# Interface edits in a nanobody against a MarR family regulator

The nanobody covers a mostly helical surface of its target, a MarR family winged helix-turn-helix transcriptional regulator from Pseudomonadota. One part of this surface is a short loop and its flanking helices. The other is a helical stretch near the C-terminus, where a small hydrophobic patch lies among charged and polar side chains.

Target sequence: MNQIDEINSLLSQNISLYDQWARAQGISYNMLAVLYGVSCYEGCTQKMIGERWGLPKQTVFSVCRQLKDKGWLDFEQADGDKREKLLHFTTQGRAAAEPIVDRLKAIETAVIGQVGAAEMENFINHLQRLNRITAQVIAQG

Starting nanobody: EVQLVESGGGLVQTGDSLRLSCAASGSIFRANSTAWFRQAPGKQRELVARVYGKSFIIYADFAKVRFTISRDTAKQTVYLQMSSLRPEDTAVYYCAVYTGAERYWGQGTQVTVSS

Computed backbone of the complex, before any changes:
Amino acid sequence: MNQIDEINSLLSQNISLYDQWARAQGISYNMLAVLYGVSCYEGCTQKMIGERWGLPKQTVFSVCRQLKDKGWLDFEQADGDKREKLLHFTTQGRAAAEPIVDRLKAIETAVIGQVGAAEMENFINHLQRLNRITAQVIAQG
Amino acid sequence: EVQLVESGGGLVQTGDSLRLSCAASGSIFRANSTAWFRQAPGKQRELVARVYGKSFIIYADFAKVRFTISRDTAKQTVYLQMSSLRPEDTAVYYCAVYTGAERYWGQGTQVTVSS
């Protein structure tokens, strides 16, 4: 056990809090990630969701298909990579997803407010530096 | 690679408004977030505002009431609307884009607010 292990454990515990919250809303954490992505970002694609949340492409595909089967999402096929399909809420999907995403945004806003925006910025900077150095070290062999 | 160019800075008087622009050479809409920072002489660079996606916005306490960050998808541009400017707002203002692991900075635009 070292400092890298401790950081990863703390990040996993934080993710677990949101997973528990998502289950209380009646959805999985992976569904929450898709709902959040479609709600909050322009031009949201399966590829974007996988890259931003670190989810395997087959996981994102499966979740998006489940949401389409529920009647919440539609896809718009773009030329090229299948992961470049644009995701849109249906009327039913928007009505179901918006309350959940709004509650999540309220939670995030409150947490950021209690931690402090400046402290959150420092944390982001430290993590970015850690990831850059880790990538360099791994690439060196 | 994202190249960022800020504009709209200048010399203004206390109480004036000013709109800063940040033009990006790549797609800023696929970035995790876009932000404005400022650095006054002798001080550390500090967050002014950050926008995640369409509309999730974080403001520094000093900016919450007087400043508004926004994005224009069609123009690949991020704005900072500043109102009720004070001499304490005098700084170089920087645009930043976050693309996952990396942060890209513009060269900055000077804002000077005279009393």
């Amino acid at each position: 056990m070292n400092q890298i292990d401790e950081i990863n454990s703390l990040l996993s515990q934080n993710i677990s809090l949101y997973d528990q919250w998502a289950r209380a809303q009646g959805i999985s954490y992976n569904m929450l990630a898709v709902l959040y992505g479609v709600s909050c970002y322009e031009g949201c694609t399966q590829k974007m969701i996988g890259e931003r949340w670190g989810l395997p492409k087959q996981t994102v595909f499966s979740v998006c298909r489940q949401l389409k089967d529920k009647g919440w999402l539609d896809f718009e096929q773009a030329d090229g990579d299948k992961r470049e399909k644009l995701l849109h809420f249906t009327t039913q999907g928007r009505a179901a997803a918006e309350p959940i995403v709004d509650r999540l945004k309220a939670i995030e806003t409150a947490v950021i407010g209690q931690v402090g925006a400046a402290e959150m910025e420092n944390f982001i900077n430290h993590l970015q530096r850690l990831n850059r150095i880790t990538a360099q070290v791994i690439a060196q062999g | 690679e994202v190249q960022l160019v800020e504009s709209g800075g200048g010399l203004v008087q206390t109480g004036d408004s000013l709109r800063l622009s940040c033009a990006a050479s790549g797609s800023i809409f696929r970035a995790n977030s876009t932000a404005w920072f400022r650095q006054a002489p002798g001080k550390q660079r500090e967050l002014v505002a950050r926008v995640y996606g369409k509309s999730f916005i974080i403001y520094a306490d000093f900016a919450k009431v007087r400043f508004t960050i926004s994005r224009d998808t069609a123009k690949q541009t991020v704005y900072l609307q500043m109102s009720s400017l004070r001499p304490e707002d005098t700084a170089v203002y920087y645009c930043a884009v976050y693309t996952g692991a990396e942060r890209y900075w513009g060269q900055g635009t000077q804002v000077t607010v005279s009393s």

All structures and binding outcomes here are model predictions, and experiments might show otherwise. Residues are numbered sequentially along each chain, without an antibody numbering scheme.

In the starting design, CDR1 hydrogen-bonds to target Arg52 through Asn32 and the backbones of Arg30 and Ala31. In CDR2, Lys54 lies along target Ser39 to Glu42, Phe56 and Ile58 cover the patch around target Ile112, and Arg50 forms a salt bridge with target Glu121. In CDR3, Tyr98 rests against target Gln128, while Arg103 reaches target Glu121, Asn125 and Gln128. Framework residues Phe37 and Thr73 meet target Glu121 and Glu42, respectively.

Every edit is in the binder. Each mutant is built from and compared with the reference, the best design up to that point.

## 1. Y98R

Y98R makes the nanobody less likely to bind, by the model. Binder Tyr98 packs against target Gln128, whereas the arginine only grazes it. The flexible side chain apparently gives up the ring's packing without finding a replacement partner, and the starting design remains the reference.

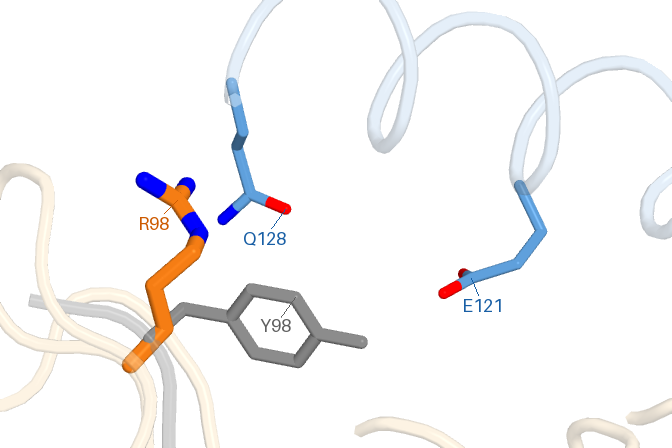
Y98R beside target Glu121 and Gln128, with the old side chain in gray, the new one in orange and target residues in blue. Dashes in these pictures mark polar contacts in a single prediction; a bond that most other predictions lack is treated as absent in the text.

## 2. R30D/N32K

R30D/N32K is predicted to be severely damaging. In the reference, the backbone of binder Arg30 hydrogen-bonds to target Arg52, as does binder Asn32. The mutant cannot be placed reliably, so its contacts are unknown. A lysine close to target Arg52 could be repelled, but that cannot be separated from the charge reversal at position 30.

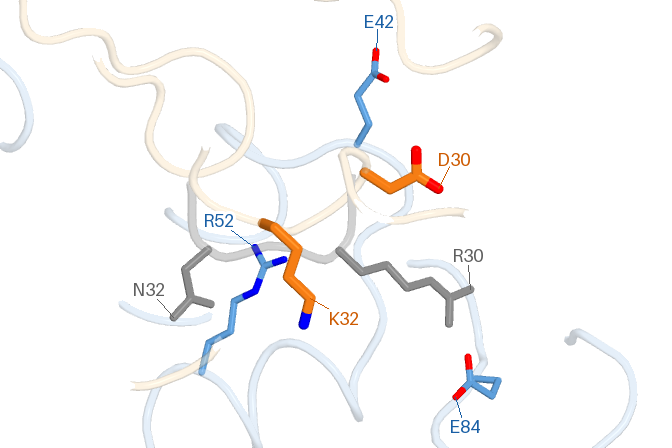
R30D/N32K superimposed on the reference pose, with target Glu42, Arg52 and Glu84.

## 3. R30T/R50Y

With R30T/R50Y, the modelled interface deteriorates sharply. No dependable binding geometry emerges. Tyrosine is neutral and cannot reproduce the salt bridge from binder Arg50 to target Glu121, which is a plausible cause. Threonine could in principle retain the backbone bond from position 30 to target Arg52, although its own effect is unresolved.

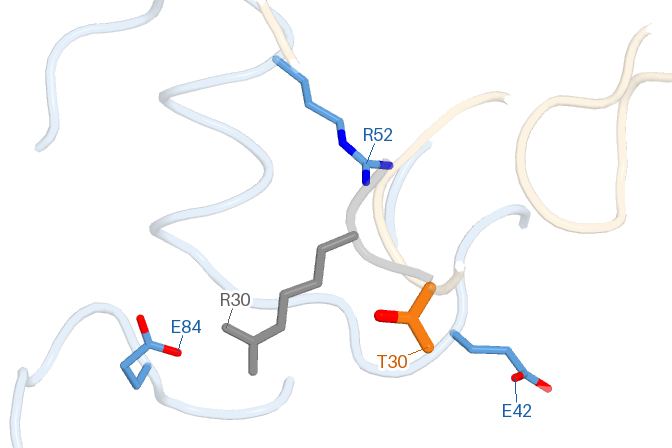
R30T superimposed on the reference pose, with target Glu42, Arg52 and Glu84.

## 4. R30M/I58P

The R30M/I58P mutant is far less likely to bind, by the model. Its position on the target is uncertain, leaving open what becomes of the Arg30 backbone bond to target Arg52 and the packing of binder Ile58 against target Ile112 and Ala117. Proline lacks an amide hydrogen and restricts the backbone, so it may distort CDR2, but the methionine could also contribute.

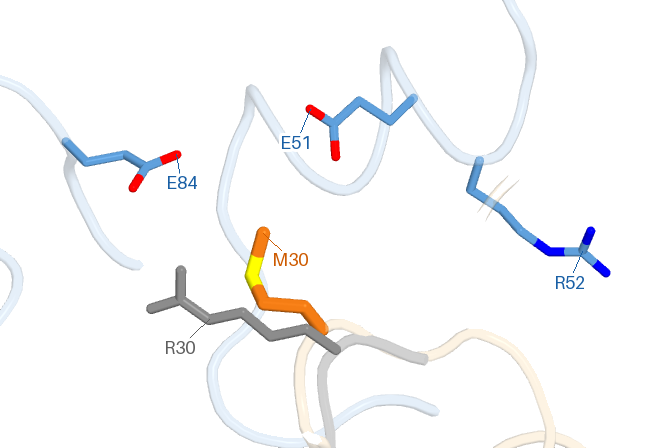
R30M with target Glu51, Arg52 and Glu84.

## 5. R30P/K54R

R30P/K54R is predicted to be highly damaging. Binder Lys54 normally hydrogen-bonds to the backbone of target Ser39, pairs backbone to backbone with Cys40, and lies against Cys40, Tyr41 and Glu42. The mutant yields no trustworthy arrangement for comparison. Arginine keeps the charge, but its broader tip may fit this site poorly, or proline may bend CDR1 away from target Arg52.

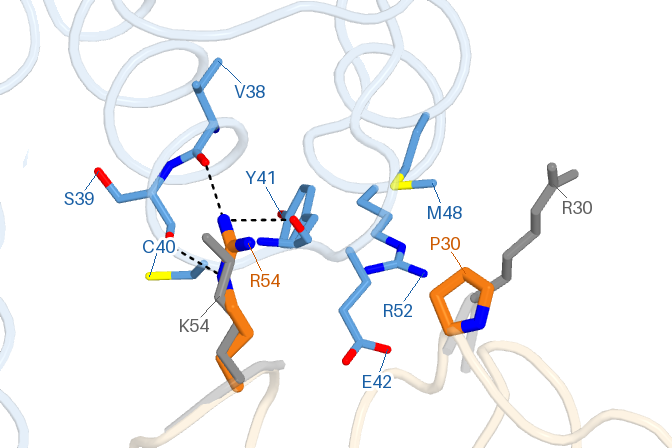
R30P/K54R with target Val38 to Glu42, Met48 and Arg52.

## 6. G53S

The modelled interface deteriorates greatly with G53S alone. Binder Gly53 only brushes target Cys40 and Tyr41, yet serine leaves the nanobody without a well-defined placement. Glycine may be needed because there is little room for a side chain, or because it permits a backbone turn that presents the neighbouring Lys54 to the target. A residue with little contact can thus be hard to replace.

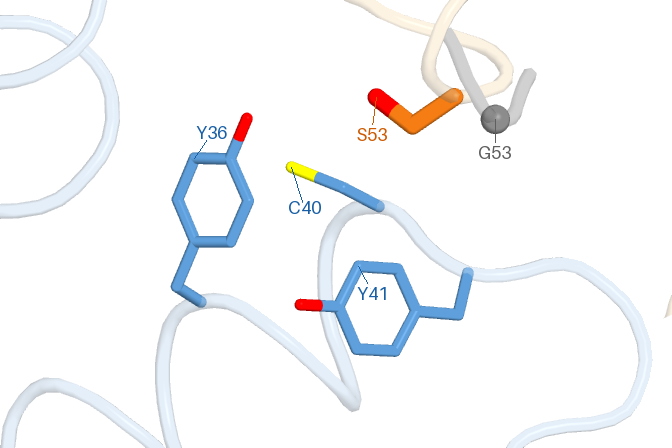
G53S with target Tyr36, Cys40 and Tyr41.

## 7. S55K/E102Q

By the model, S55K/E102Q makes binding much less likely. Binder Ser55 has no persistent target contact, and binder Glu102 only skims target Gln128 and Arg132. These contacts do not explain the result, and the mutant's own are undetermined. Both edits make the binder more positive, which might be unfavorable near target Lys105 and Arg132.

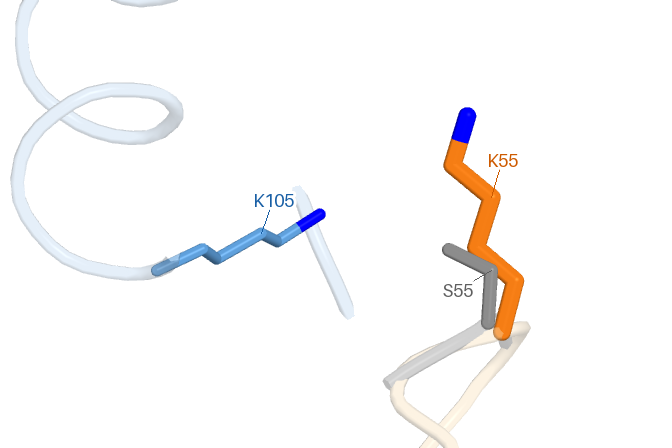
S55K with target Lys105.

## 8. Y52V/F56K

Y52V/F56K is predicted to be strongly damaging. In the reference, binder Tyr52 lightly touches target Tyr41 and Ile124, while binder Phe56 sits against target Glu108, Thr109 and Ile112. The mutant has no settled orientation. Replacing a ring with a charged group beside target Ile112 probably costs hydrophobic packing, and the smaller valine might also deprive CDR2 of support.

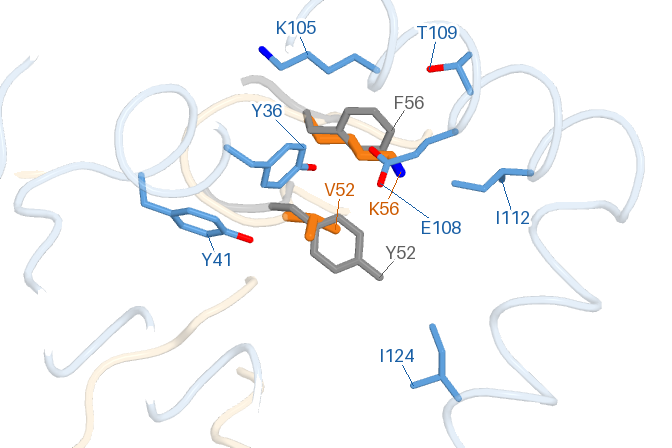
Y52V/F56K superimposed on the reference pose, with target Tyr36, Tyr41, Lys105, Glu108, Thr109, Ile112 and Ile124.

## 9. F56L/G100R

Under F56L/G100R, the modelled interface deteriorates severely. The complex is too uncertain for new contacts to be assigned. Leucine is hydrophobic but lacks the flat face that binder Phe56 offers to target Glu108, Thr109 and Ile112. Binder Gly100, which scarcely reaches target Gln128, gains both bulk and positive charge. Either change could account for the loss.

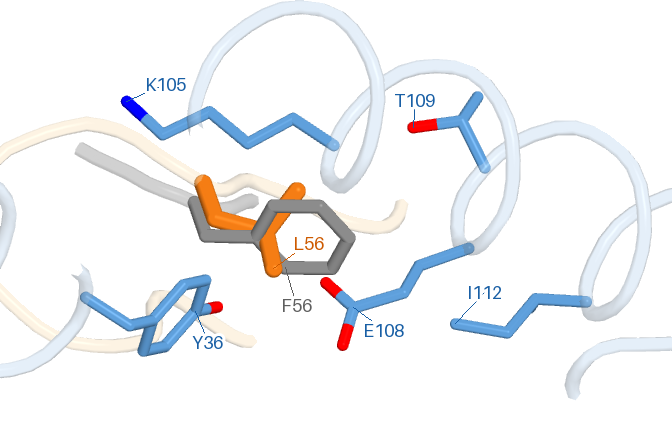
F56L with target Tyr36, Lys105, Glu108, Thr109 and Ile112.

## 10. F56M/Y59I

The F56M/Y59I mutant is much less likely to bind, by the model. It too lacks a reliable placement. Flexible methionine may cover the patch around target Ile112 less well than a rigid ring. Binder Tyr59 has only marginal contact with target Ala117, so any effect of the isoleucine may come through the nanobody's own structure.

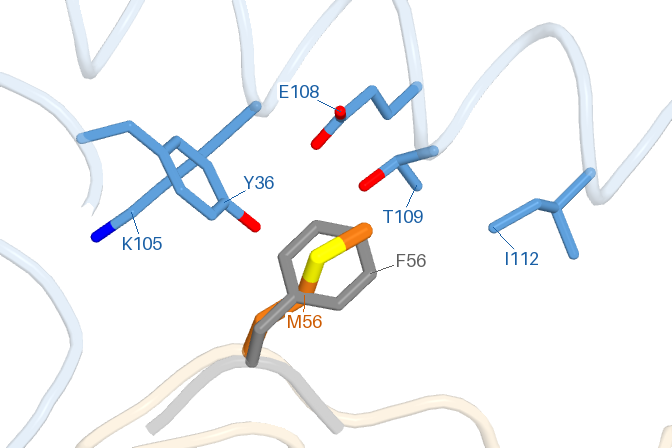
F56M with target Tyr36, Lys105, Glu108, Thr109 and Ile112.

## 11. A31I

A31I is predicted to be tolerated, with essentially no change. The backbone of binder Ala31 hydrogen-bonds to target Arg52, whereas Ile31 hardly meets it, and the backbone bond from binder Arg30 is lost too. Elsewhere, binder Lys54 gains a hydrogen bond to the backbone of target Val38, and binder Arg71 gains a salt bridge with target Glu42. Gains and losses appear to cancel, and the edit is not carried forward.

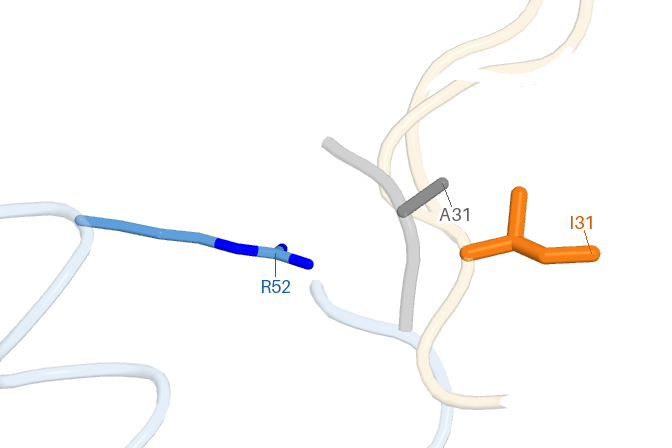
A31I with target Arg52.

## 12. R30G/R103S

The modelled interface deteriorates with R30G/R103S. Binder Arg103 forms a salt bridge with target Glu121 and hydrogen bonds with Asn125 and Gln128, a network that a short, neutral serine is unlikely to span. Glycine at position 30 may also loosen the backbone that meets target Arg52. Both explanations are tentative, since the mutant's binding geometry is unresolved.

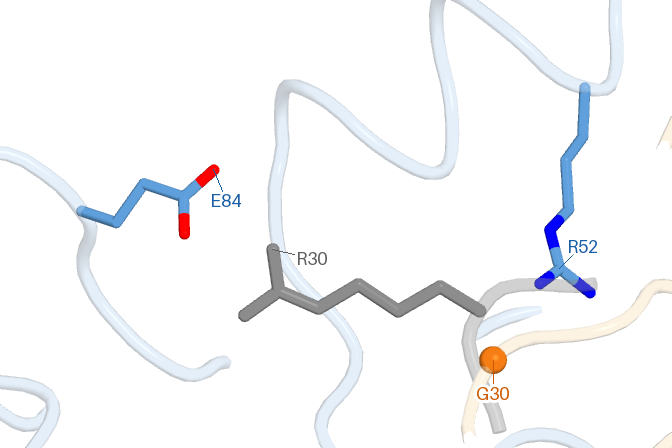
R30G with target Arg52 and Glu84.

## 13. I58V/G100L

I58V/G100L is predicted to be strongly advantageous. Binder Val58 retains the packing that isoleucine makes against target Ile112 and Ala117. Where binder Gly100 only grazes target Gln128, Leu100 rests against target Glu51 and Arg52, whose side chains offer nonpolar carbon atoms beneath their charged tips. This added packing is a plausible source of the gain, although neither edit is tested alone. Both are carried forward, and this mutant becomes the reference.

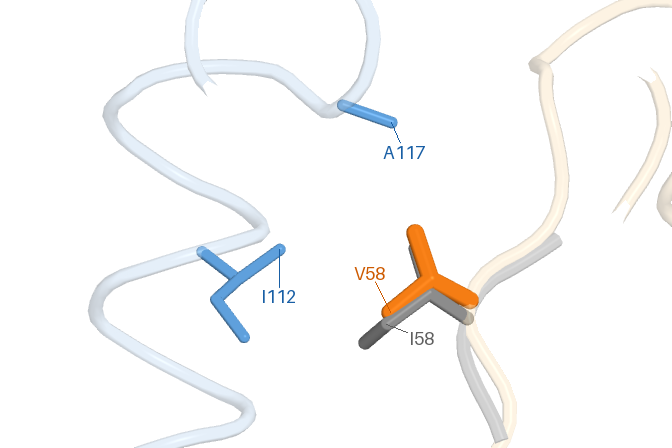
I58V with target Ile112 and Ala117.

## 14. K54P

K54P leaves the nanobody far less likely to bind, by the model. Binder Pro54 still touches target Cys40 and Glu42, but loses the hydrogen bonds to the backbones of Ser39 and Cys40 and the packing against Tyr41. Binder Phe56 also loses contact with target Lys105. Proline has neither a backbone amide hydrogen nor a side-chain donor, which suggests that hydrogen bonding matters at this position. The edit is discarded.

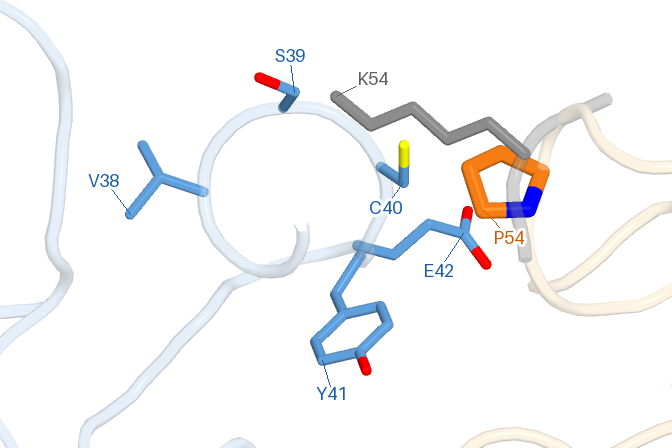
K54P with target Val38, Ser39, Cys40, Tyr41 and Glu42.

## 15. Y98R

When Y98R is added to I58V/G100L, the modelled interface improves. In this reference, binder Tyr98 hydrogen-bonds to target Glu121. Arg98 makes a salt bridge there instead and lies against target Ile124 and Gln128. Binder Arg30 also gains packing against target Glu42, and the backbone of binder Leu100 gains a hydrogen bond to target Gln128.

The same edit is predicted to be damaging in mutant 1, so its value depends on the surrounding sequence. I58V/G100L may seat CDR3 so that the arginine can reach the carboxylate. Y98R is retained in the new reference.

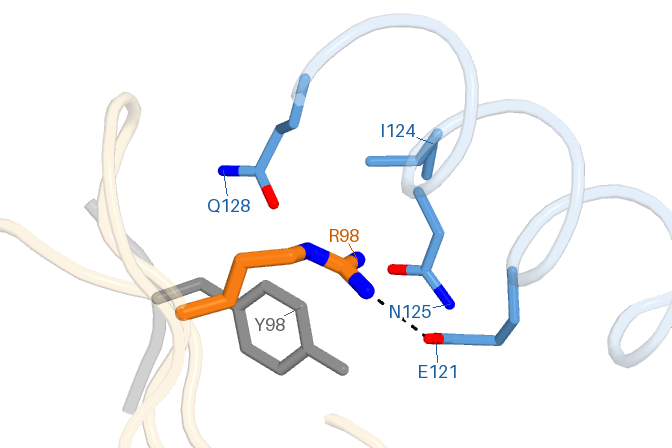
Y98R with target Glu121, Ile124, Asn125 and Gln128.

## 16. R50Y/F56L

R50Y/F56L is predicted to be very damaging. Binder Tyr50 loses the salt bridge to target Glu121 and only brushes Ile112. Binder Leu56 gives up the ring's packing against target Lys105, Glu108 and Ile112 for a faint contact with Thr109, and binder Leu47 leaves target Glu121.

Binder Tyr52 now packs against and hydrogen-bonds to target Arg52, and binder Arg98 hydrogen-bonds to target Asn125. This suggests a shifted interface whose new contacts do not compensate for the old. The share of each edit is unknown, and neither is kept.

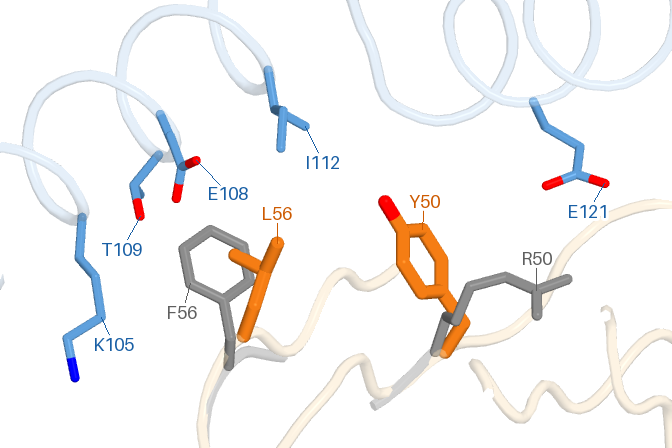
R50Y/F56L with target Lys105, Glu108, Thr109, Ile112 and Glu121.

## 17. N32V/T99N

With N32V/T99N, the nanobody is less likely to bind, by the model. Binder Asn32 has no stable target contact in this reference, whereas Val32 packs against target Arg52. Binder position 99 keeps its backbone hydrogen bond to target Gln128. Binder Arg30 trades its packing against target Glu42 for a backbone bond to Arg52. These contacts do not clearly explain the decline, and the reference is unchanged.

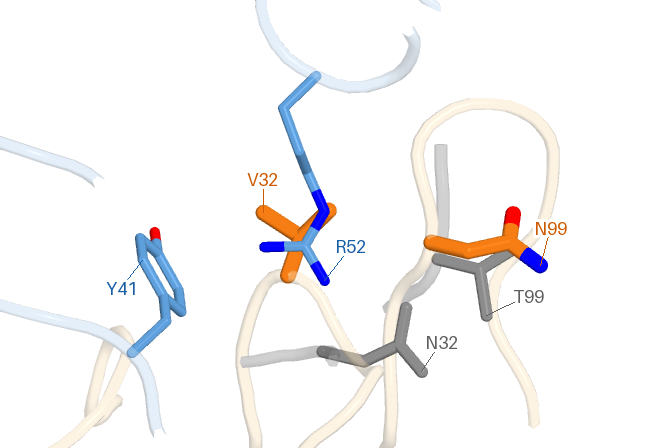
N32V/T99N with target Tyr41 and Arg52.

## Final design and target preferences

The best design is mutant 15, which carries I58V/Y98R/G100L and is far more likely to bind than the starting nanobody, by the model. Its interface is predicted with confidence.

Final sequence: EVQLVESGGGLVQTGDSLRLSCAASGSIFRANSTAWFRQAPGKQRELVARVYGKSFIVYADFAKVRFTISRDTAKQTVYLQMSSLRPEDTAVYYCAVRTLAERYWGQGTQVTVSS

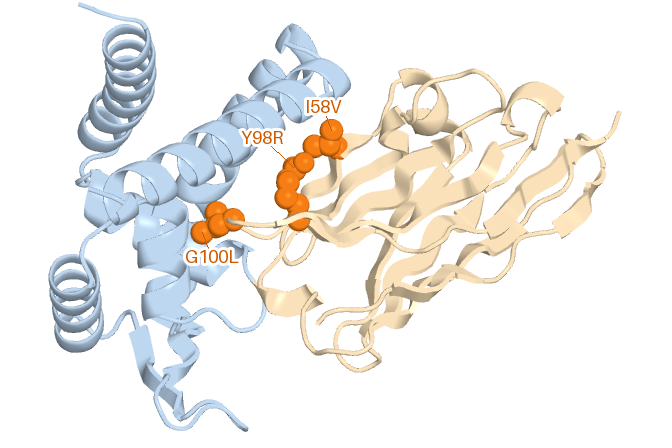
The whole final complex, with the target in pale blue, the binder in pale orange and the I58V/Y98R/G100L side chains as orange spheres.

On the target's C-terminal helical surface, the predictions favor positive charge at Glu121, supplied by binder Arg50 and, once I58V/G100L is present, Arg98. Binder Leu47 packs against the same glutamate. Nearby, binder Arg103 hydrogen-bonds to target Asn125, and the CDR3 backbone at positions 99 to 101 bonds to target Gln128 and Arg132. The patch around target Ile112 appears to suit an aromatic ring at binder position 56 and a branched aliphatic residue at 58.

Along target Ser39 to Glu42, the predictions favor glycine at binder position 53 and a hydrogen-bonding residue at 54, here lysine, with binder Arg30 and Thr73 also engaging target Glu42. Target Glu51 and Arg52 accommodate leucine at binder position 100, and the backbone of binder Ala31 bonds to Arg52, although isoleucine is tolerated at 31 in the starting design.

The clearest edits to avoid are G53S and K54P, each predicted to be severely damaging alone. Every mutant that replaces binder Arg30, Asn32, Arg50, Phe56 or Arg103 also fares worse, but always with a second edit, so the predictions favor keeping these residues with less certainty about each one.